This site asks a binder to do two jobs at once. Part of the surface is greasy and rich in aromatic rings, so it wants close, water-excluding contact. Around and between those rings sit many acidic groups and one notable basic one, and these want partners of opposite charge. The target is an SHSP domain-containing protein from Bacillus methanolicus, and the binder is a 94-residue helical miniprotein. Everything here, structures and outcomes alike, is computed; nothing has been measured.

Target: MADKNVQPFDIKAMEKWLENFFLDPLTSYMDEIAFRVDIFETETEIIVEALLPGYERSHLSVYVEDNVLTISANHKPNQEAYNHHTRTRKMEFPCSIINKQIHAVFQNGILEVILSKTTPGTGKNRKIAIS

Starting binder: SNPYDETAPQEQVRGMSREELRRLHGELLARFRRLHEAARSLSPELAEAIERVIRRVERHIEQGEQTRRAAVAFLVVANLLERRVEVLAAEAAQ

Folding the sequences together gives this model.
């Protein structure tokens, strides 16, 4: 099929697309008050990436309840804060996620939570072990 | 056709480990640097745009933000810029 609507290459359009790709207004607000989370979907997986530089694995928890994934970070990178502050992101999915296999990996300041679309989970609200 | 189609880039990064994603970002940086060099003799405006992309990739690497999402975005832009450089190079050869 001939593409009669081919647009000429436009540098400004490319740069705007790239800026907008990283700047979702809703997630940008939550990124500033807690921590940045990117959600990425493939044919077989939903992948949640949380940027948590300066945290250790022991500071983090991942919990799933019905259709909600909760990531909590309970230690500031700056030890000057004497009060423990927990920063939390809750991600609500369109359907239940407790029936999916879920695993979590923390490496190099990035927590990756992988929800399988094809492998079943326990069907129970649970804490996800972070490796 | 959609020049910003993410389908092939998403498939490319599927299943990559964190180490593979870090390596991919380094490879993307090298790819953008080659495109920049090619563009310098073809279009100063395009070369400047590629330079701005390079600075963004460098910032992601420096800040440890070599995420799967970032890789998809940079692959889309790299593919789009490669096609544009190829068009300009073909026009210059005529």
């Amino acid at each position: 099929m001939a593409d009669k609507n081919v647009q000429p290459f436009d540098i400004k359009a490319m740069e705007k697309w790239l800026e907008n790709f990283f700047l979702d207004p809703l997630t940008s607000y939550m990124d500033e008050i807690a921590f940045r989370v990117d959600i990425f979907e493939t044919e077989t997986e939903i992948i949640v990436e949380a940027l948590l530089p300066g945290y250790e694995r022991s500071h983090l928890s991942v919990y799933v309840e019905d259709n909600v994934l909760t990531i909590s970070a309970n230690h500031k990178p700056n030890q000057e804060a004497y009060n423990h502050h927990t920063r939390t992101r809750k991600m609500e999915f369109p359907c239940s996620i407790i029936n999916k296999q879920i695993h979590a990996v923390f490496q190099n300041g990035i927590l990756e939570v992988i929800l399988s679309k094809t492998t079943p989970g326990t069907g129970k609200n649970r804490k996800i072990a972070i490796s | 056709s959609n020049p910003y189609d993410e389908t092939a880039p998403q498939e490319q990064v599927r299943g990559m480990s964190r180490e593979e994603l870090r390596r991919l970002h380094g490879e993307l940086l090298a790819r953008f640097r080659r495109l920049h060099e090619a563009a310098r003799s073809l279009s100063p405006e395009l070369a400047e745009a590629i330079e701005r992309v390079i600075r963004r990739v460098e910032r992601h690497i420096e800040q440890g933000e070599q995420t799967r999402r970032a890789a998809v975005a940079f692959l889309v832009v790299a593919n789009l810029l490669e096609r544009r450089v190829e068009v300009l190079a073909a026009e210059a050869a005529q």

On the target, M14, W17, L18, F21 and F22 form the greasy helical face, with F9 and I11 at one end and the acids E15 and E19 alongside. The strands add F40, I47 and L51, the acids D38, E45, E49 and E112, and nearby R36. The binder meets this surface mainly with its helices 1, 3 and 4. Each round below is compared with the incumbent, the best design up to that point.

### Round 1: R14L with R68Q

The pair R14L and R68Q is evaluated for its effect on binding to the target, and the predicted call is neutral. The incumbent stays. In helix 1, R14 lies against the target's T42, and L14 finds no lasting partner. At the start of helix 4, R68 touches F40 and I47 and forms a salt bridge with E112, while its backbone hydrogen-bonds to E49. Q68 keeps only F40. Glutamine has no charge to offer E112, so a penalty would be unsurprising; the contacts don't explain why none is predicted.

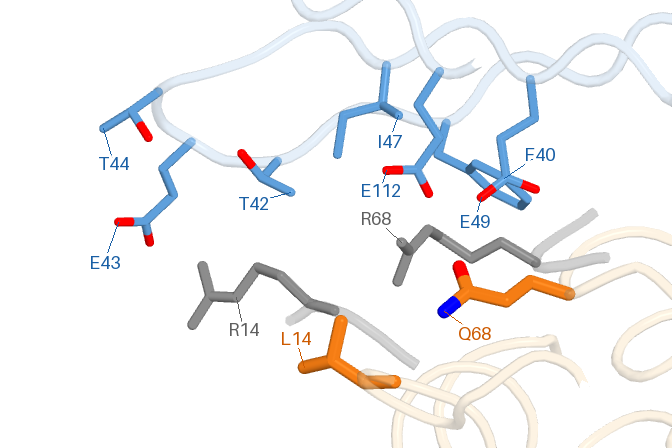
R14L and R68Q in close-up, old side chains gray and new ones orange, with the target's F40, T42, E43, T44, I47, E49 and E112 in blue. Each close-up shows one of several predicted models, with close polar atoms joined by dashes; only those that persist from model to model count as bonds in the text.

### Round 2: R68K

Here the binder carries R68K alone, and it is predicted to outperform the incumbent in binding the target. It becomes the new incumbent. K68 gives up I47 but keeps F40, the salt bridge with E112 and the backbone hydrogen bond to E49. Elsewhere, binder R18 gains a salt bridge with E112 and Q10 reaches T42, though R69 loses its salt bridge with D38. A likely reason for the gain is that lysine keeps the positive charge this acidic patch favors.

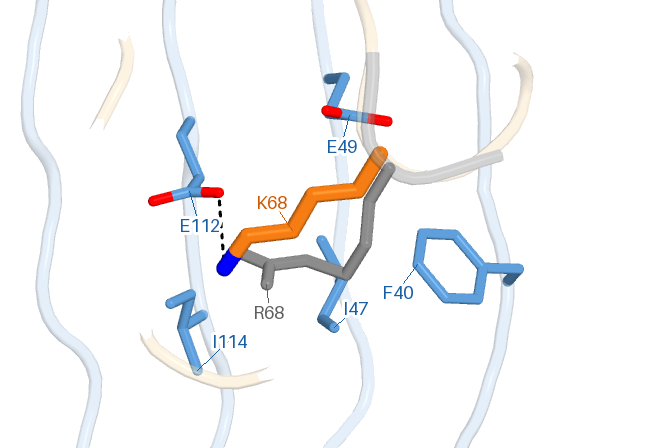
R68K in close-up, with the target's F40, I47, E49, E112 and I114.

### Round 3: L46T

There is reason to expect that L46T makes binding to the target neither stronger nor weaker, so the incumbent holds. In helix 3, L46 sits against the target's F9 and I11. T46 loses F9 and only grazes I11, and binder L81 also lets go of F9. Threonine is smaller and more polar, which should suit this greasy end less well. The contacts alone don't show why the predicted cost is absent.

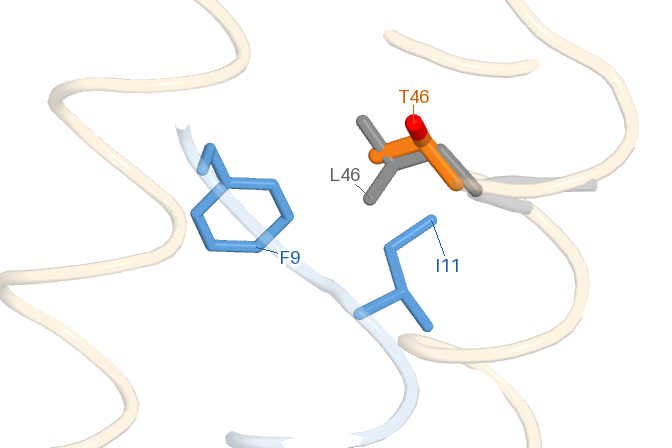
L46T in close-up, with the target's F9 and I11.

### Round 4: E65D

E65D is evaluated for its effect on binding to the target, and the predicted call is unfavorable. The swap is dropped. E65, in the loop before helix 4, pairs with the target's R36 and rests on L51; D65 holds neither. Binder R18 also loses E49 and Q107, while new contacts from Q10, E11 and R14 to F40, T42 and E45 don't appear to compensate. The charge is unchanged, so the shorter reach of aspartate is the likelier problem.

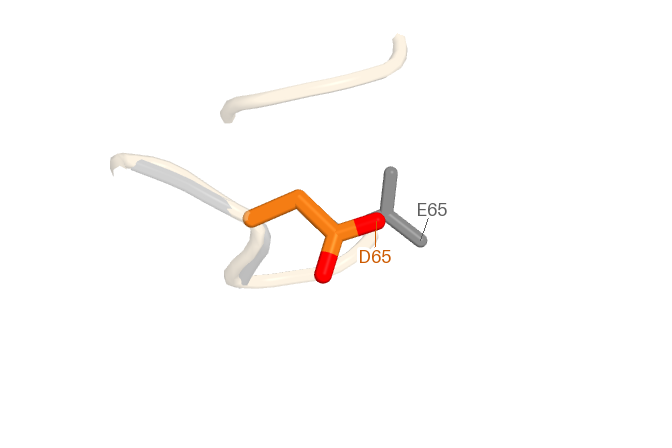
E65D in close-up, the old binder laid onto the new pose; no target residue is close enough to be drawn.

### Round 5: G64I

Shown here is the binder carrying G64I, which is predicted to underperform the incumbent by a wide margin. The incumbent stays. G64 is a loop residue with only a faint contact to the target's I110, so little binding surface is at stake directly. With I64, the model no longer settles on a reliable placement of the binder, and there are no new contacts to read. Perhaps the loop needs glycine's small size and flexibility, which a bulky isoleucine removes.

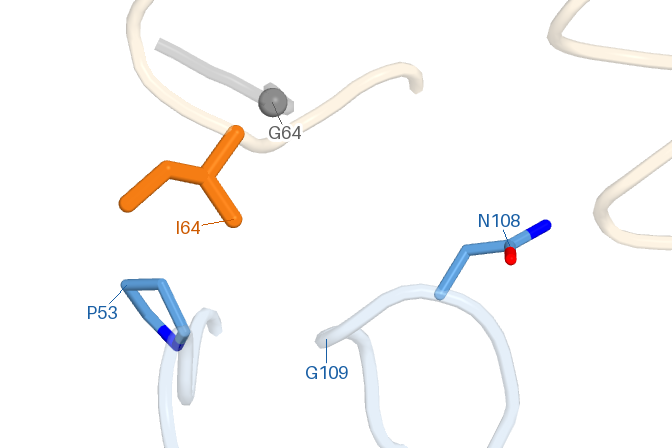
G64I in close-up, the variant laid onto the earlier design's pose, with the target's P53, N108 and G109.

### Round 6: R56F

There is reason to expect that R56F makes binding to the target weaker, and it goes no further. In helix 3, R56 lies along the target's L18 and F22 and forms a salt bridge with E19. F56 keeps both greasy contacts but cannot pair with the acid. The lost salt bridge is the plainest explanation, since the rest of this residue's contacts survive.

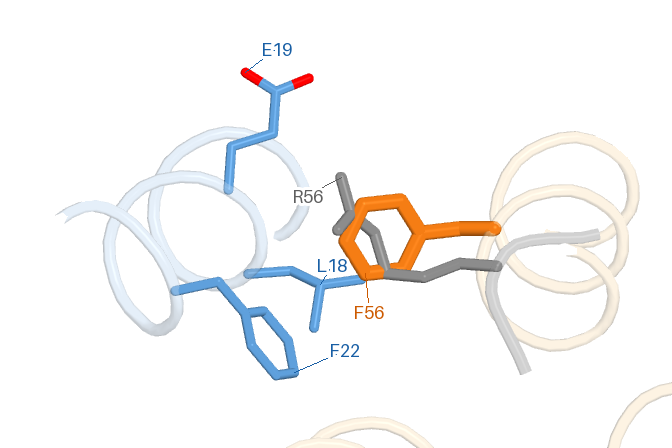
R56F in close-up, with the target's L18, E19 and F22.

### Round 7: A49G with V76N

The pair A49G and V76N is evaluated for its effect on binding to the target, and the predicted call is strongly unfavorable. The incumbent is unchanged. A49, in helix 3, touches the target's I11; V76, in helix 4, sits against W17. With both swaps in place, the model gives no trustworthy pose. Each swap removes greasy surface, and asparagine adds polarity facing a tryptophan, but nothing here separates the two effects.

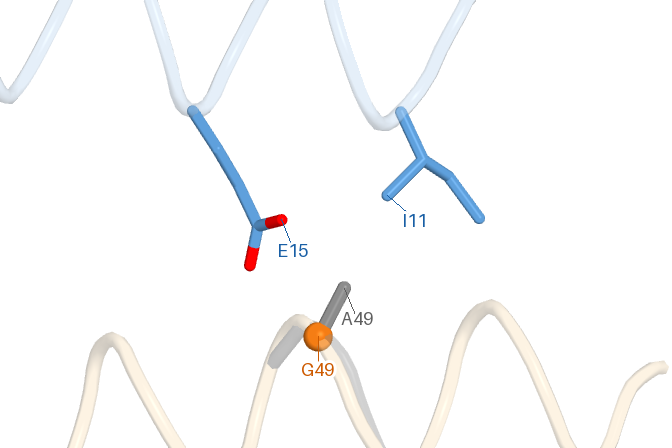
A49G in close-up, the variant laid onto the earlier design's pose, with the target's I11 and E15.

### Round 8: R69M

Next is the binder carrying R69M, which is predicted to underperform the incumbent in binding the target. It is set aside. In helix 4, the R69 side chain hydrogen-bonds to the backbone of the target's F21 and lies against F21, D38 and F40, while its own backbone bonds to E49. M69 keeps F21 and adds F22, but the rest goes, along with R18's salt bridges to E49 and E112. Methionine offers grease where a charged, hydrogen-bonding group seems to be wanted.

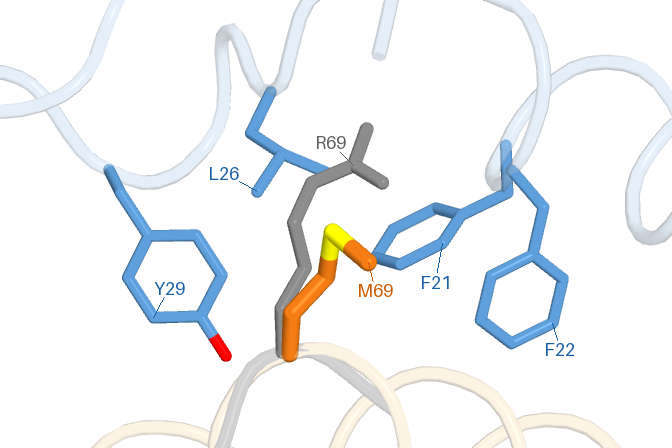
R69M in close-up, the old binder laid onto the new pose, with the target's F21, F22, L26 and Y29.

### Round 9: L81F

There is reason to expect that L81F leaves binding to the target neither stronger nor weaker, and the incumbent remains. Late in helix 4, L81 rests on the target's F9 and M14, and F81 covers the same two residues. Both side chains are large and greasy, which fits the flat result. R56 loses its salt bridge with E19 in this model, with no predicted penalty overall.

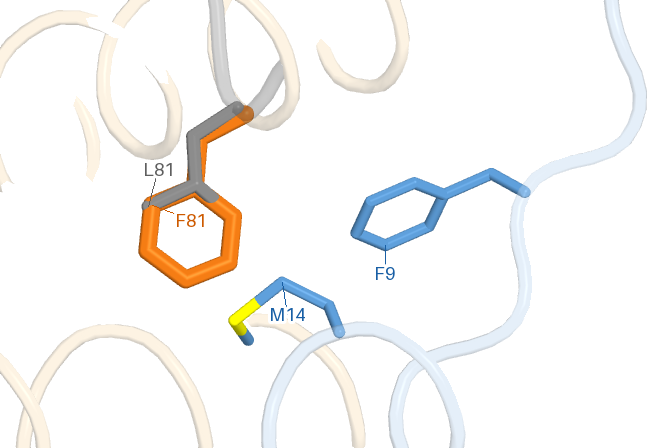
L81F in close-up, with the target's F9 and M14.

### Round 10: Q10A with R84E

The pair Q10A and R84E is evaluated for its effect on binding to the target, and the predicted call is favorable. Both swaps enter the new incumbent. In helix 1, Q10 touches the target's T42, whereas A10 moves onto F40, joined there by binder V13. R14 gains T42 and a salt bridge with E45. At the end of helix 4, E84 keeps R84's contact with F9. A small greasy residue suits F40, but the swaps come together, so the credit can't be divided. The gain also comes despite losing A49's contact with I11 and R56's salt bridge with E19.

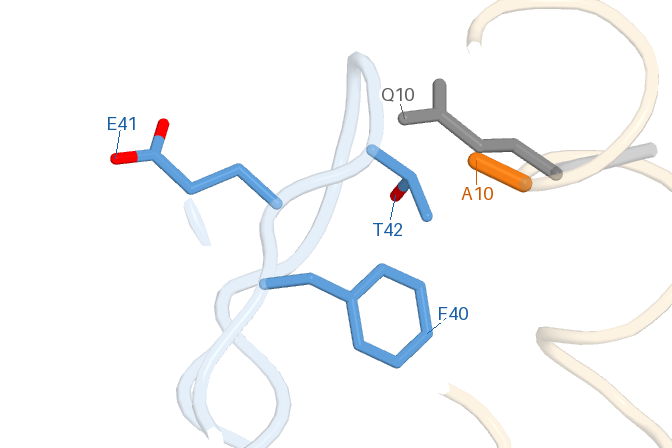
Q10A in close-up, with the target's F40, E41 and T42.

### Round 11: V53M

This binder carries V53M and is predicted to match the incumbent in binding the target, so nothing changes. V53, in helix 3, only brushes the target's M14 and L18. M53 makes firmer contact with L18, and A49 returns to I11, but R56 loses F22. These small trades may cancel out, since one greasy side chain simply replaces another.

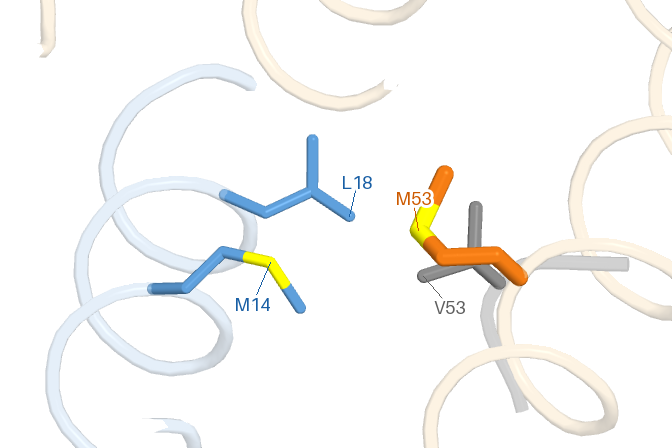
V53M in close-up, with the target's M14 and L18.

### Round 12: H60F

There is reason to expect that H60F makes binding to the target stronger, and it is carried forward as the new incumbent. H60, in helix 3, rests on the target's F22. F60 keeps that contact and adds R36, while R56 recovers its salt bridge with E19. Phenylalanine is the greasier ring, a plausible advantage beside another phenylalanine.

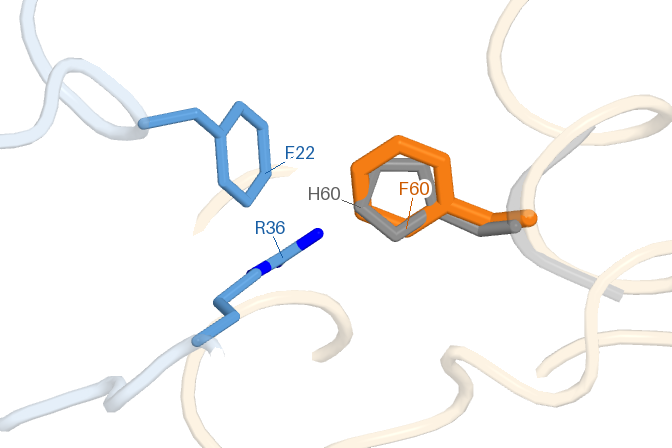
H60F in close-up, with the target's F22 and R36.

### Round 13: Y4F with R69F

The pair Y4F and R69F is evaluated for its effect on binding to the target, and the predicted call is strongly unfavorable. The incumbent stands. In the N-terminal loop, Y4 hydrogen-bonds to the backbone of the target's M14; F4 cannot, though it still covers M14 and W17 and adds A13. F69 touches F21, F22, D38, I39 and F40, yet loses R69's side-chain bond to the backbone of I39. Nearby, E65 loses R36 and T67 loses D38. Both swaps remove a polar group that was in use, and their shares of the damage can't be told apart.

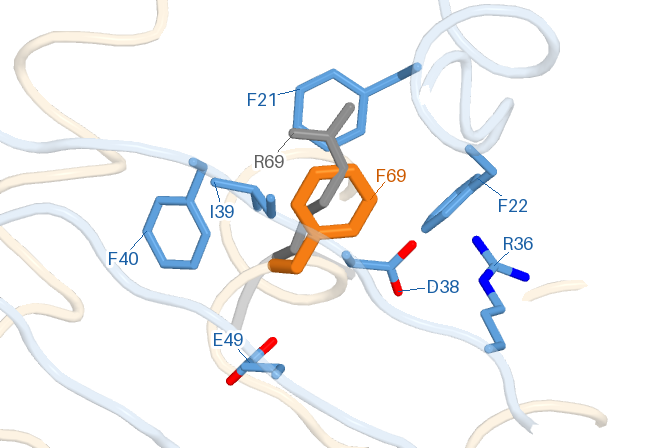
R69F in close-up, with the target's F21, F22, R36, D38, I39, F40 and E49.

### Round 14: E6D with R18K

Here the binder carries E6D and R18K, and it is predicted to fall far short of the incumbent in binding the target. Neither swap is kept. E6, in helix 1, sits against the target's W17, while D6 only skims F21, E41 and T42. R18, in helix 2, forms salt bridges with E49 and E112 and covers Q107 and I110; K18 holds none of them. Both swaps preserve charge, so size and shape probably matter here, but the pair can't be untangled.

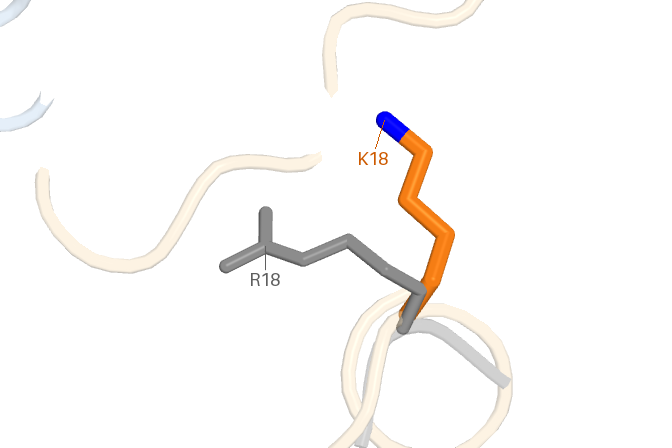
R18K in close-up, the old binder laid onto the new pose; no target residue is close enough to be drawn.

### Round 15: V72I

There is reason to expect that V72I makes binding to the target weaker, so the incumbent stays. V72, in helix 4, sits on the target's F40, and I72 does too. The visible losses are at R18, which drops E49, Q107 and E112, while E11 and R14 pick up contacts with T42, E43 and I47. The added bulk may disturb the fit, though the contact with F40 doesn't show it.

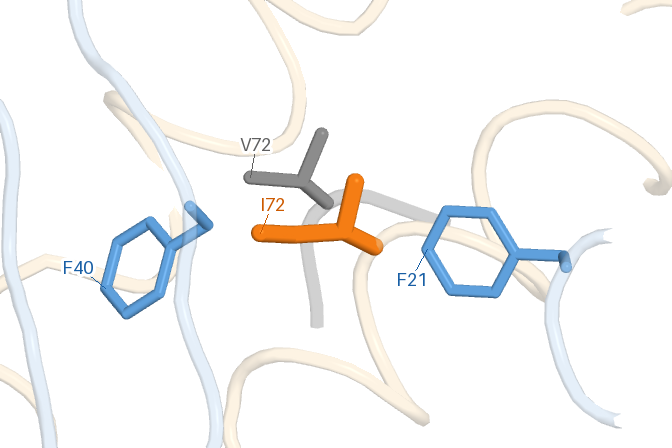
V72I in close-up, with the target's F21 and F40.

### Round 16: R56K with E65D

The pair R56K and E65D is evaluated for its effect on binding to the target, and the predicted call is unfavorable. The swaps are not adopted. K56 still covers the target's L18 and F22 but loses the salt bridge with E19. D65 this time keeps both R36 and L51. The visible loss is therefore at position 56, where a positive charge alone doesn't restore the pairing, but the two swaps are not tested apart here.

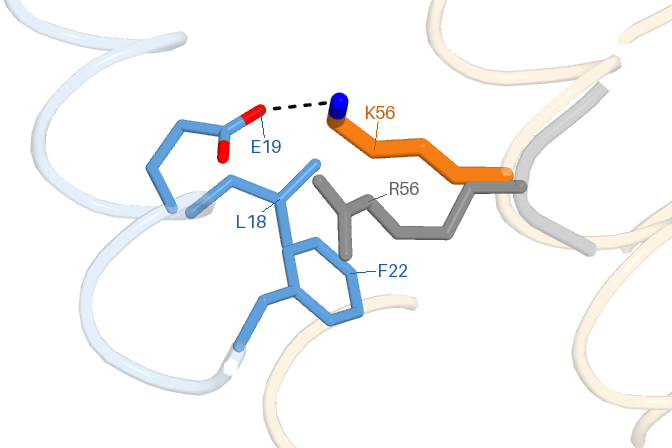
R56K in close-up, with the target's L18, E19 and F22.

### The resulting design

The incumbent after the last round is the design from round 12. It carries Q10A, H60F, R68K and R84E, and is predicted to bind far better than the start.

Final binder: SNPYDETAPAEQVRGMSREELRRLHGELLARFRRLHEAARSLSPELAEAIERVIRRVERFIEQGEQTKRAAVAFLVVANLLEREVEVLAAEAAQ

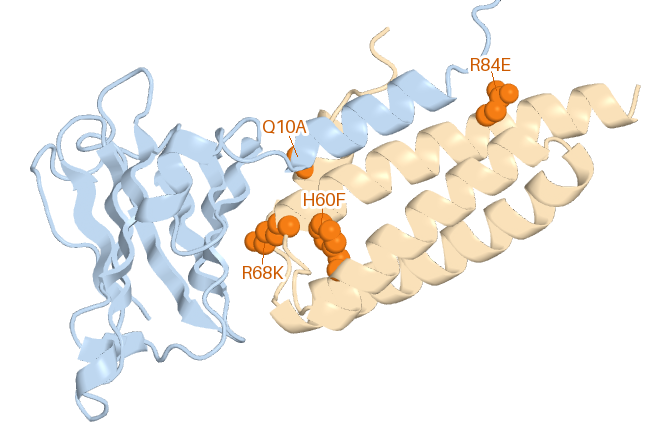
The whole final complex, target pale blue and binder pale orange, with the side chains that differ from the start shown as orange spheres.

### What this target wants from a binder

The predictions favor greasy contact framed by well-placed charge. Against F22, they favor an aromatic ring at binder position 60. Along F40, valine at 72 is preferred to isoleucine, and alanine at 10 looks suitable, though it was only tried together with R84E.

Near E49 and E112, lysine at 68 is the best choice tried. Arginine at 69 is worth keeping: methionine is predicted to be worse, and phenylalanine also fares badly, though alongside Y4F. Arginine at 56 is favored over phenylalanine and, less certainly, lysine. Its salt bridge with E19 is not decisive, since other variants lose it without a predicted penalty. Glutamate at 65 is a better partner for R36 than aspartate. Keeping Y4, E6 and R18 is prudent, but each was changed only alongside another swap.

Positions 46, 53 and 81 look tolerant of the single swaps tried. Avoid isoleucine at loop position 64, and treat the A49G and V76N pair as a warning against thinning the greasy helices, without knowing which swap does the harm.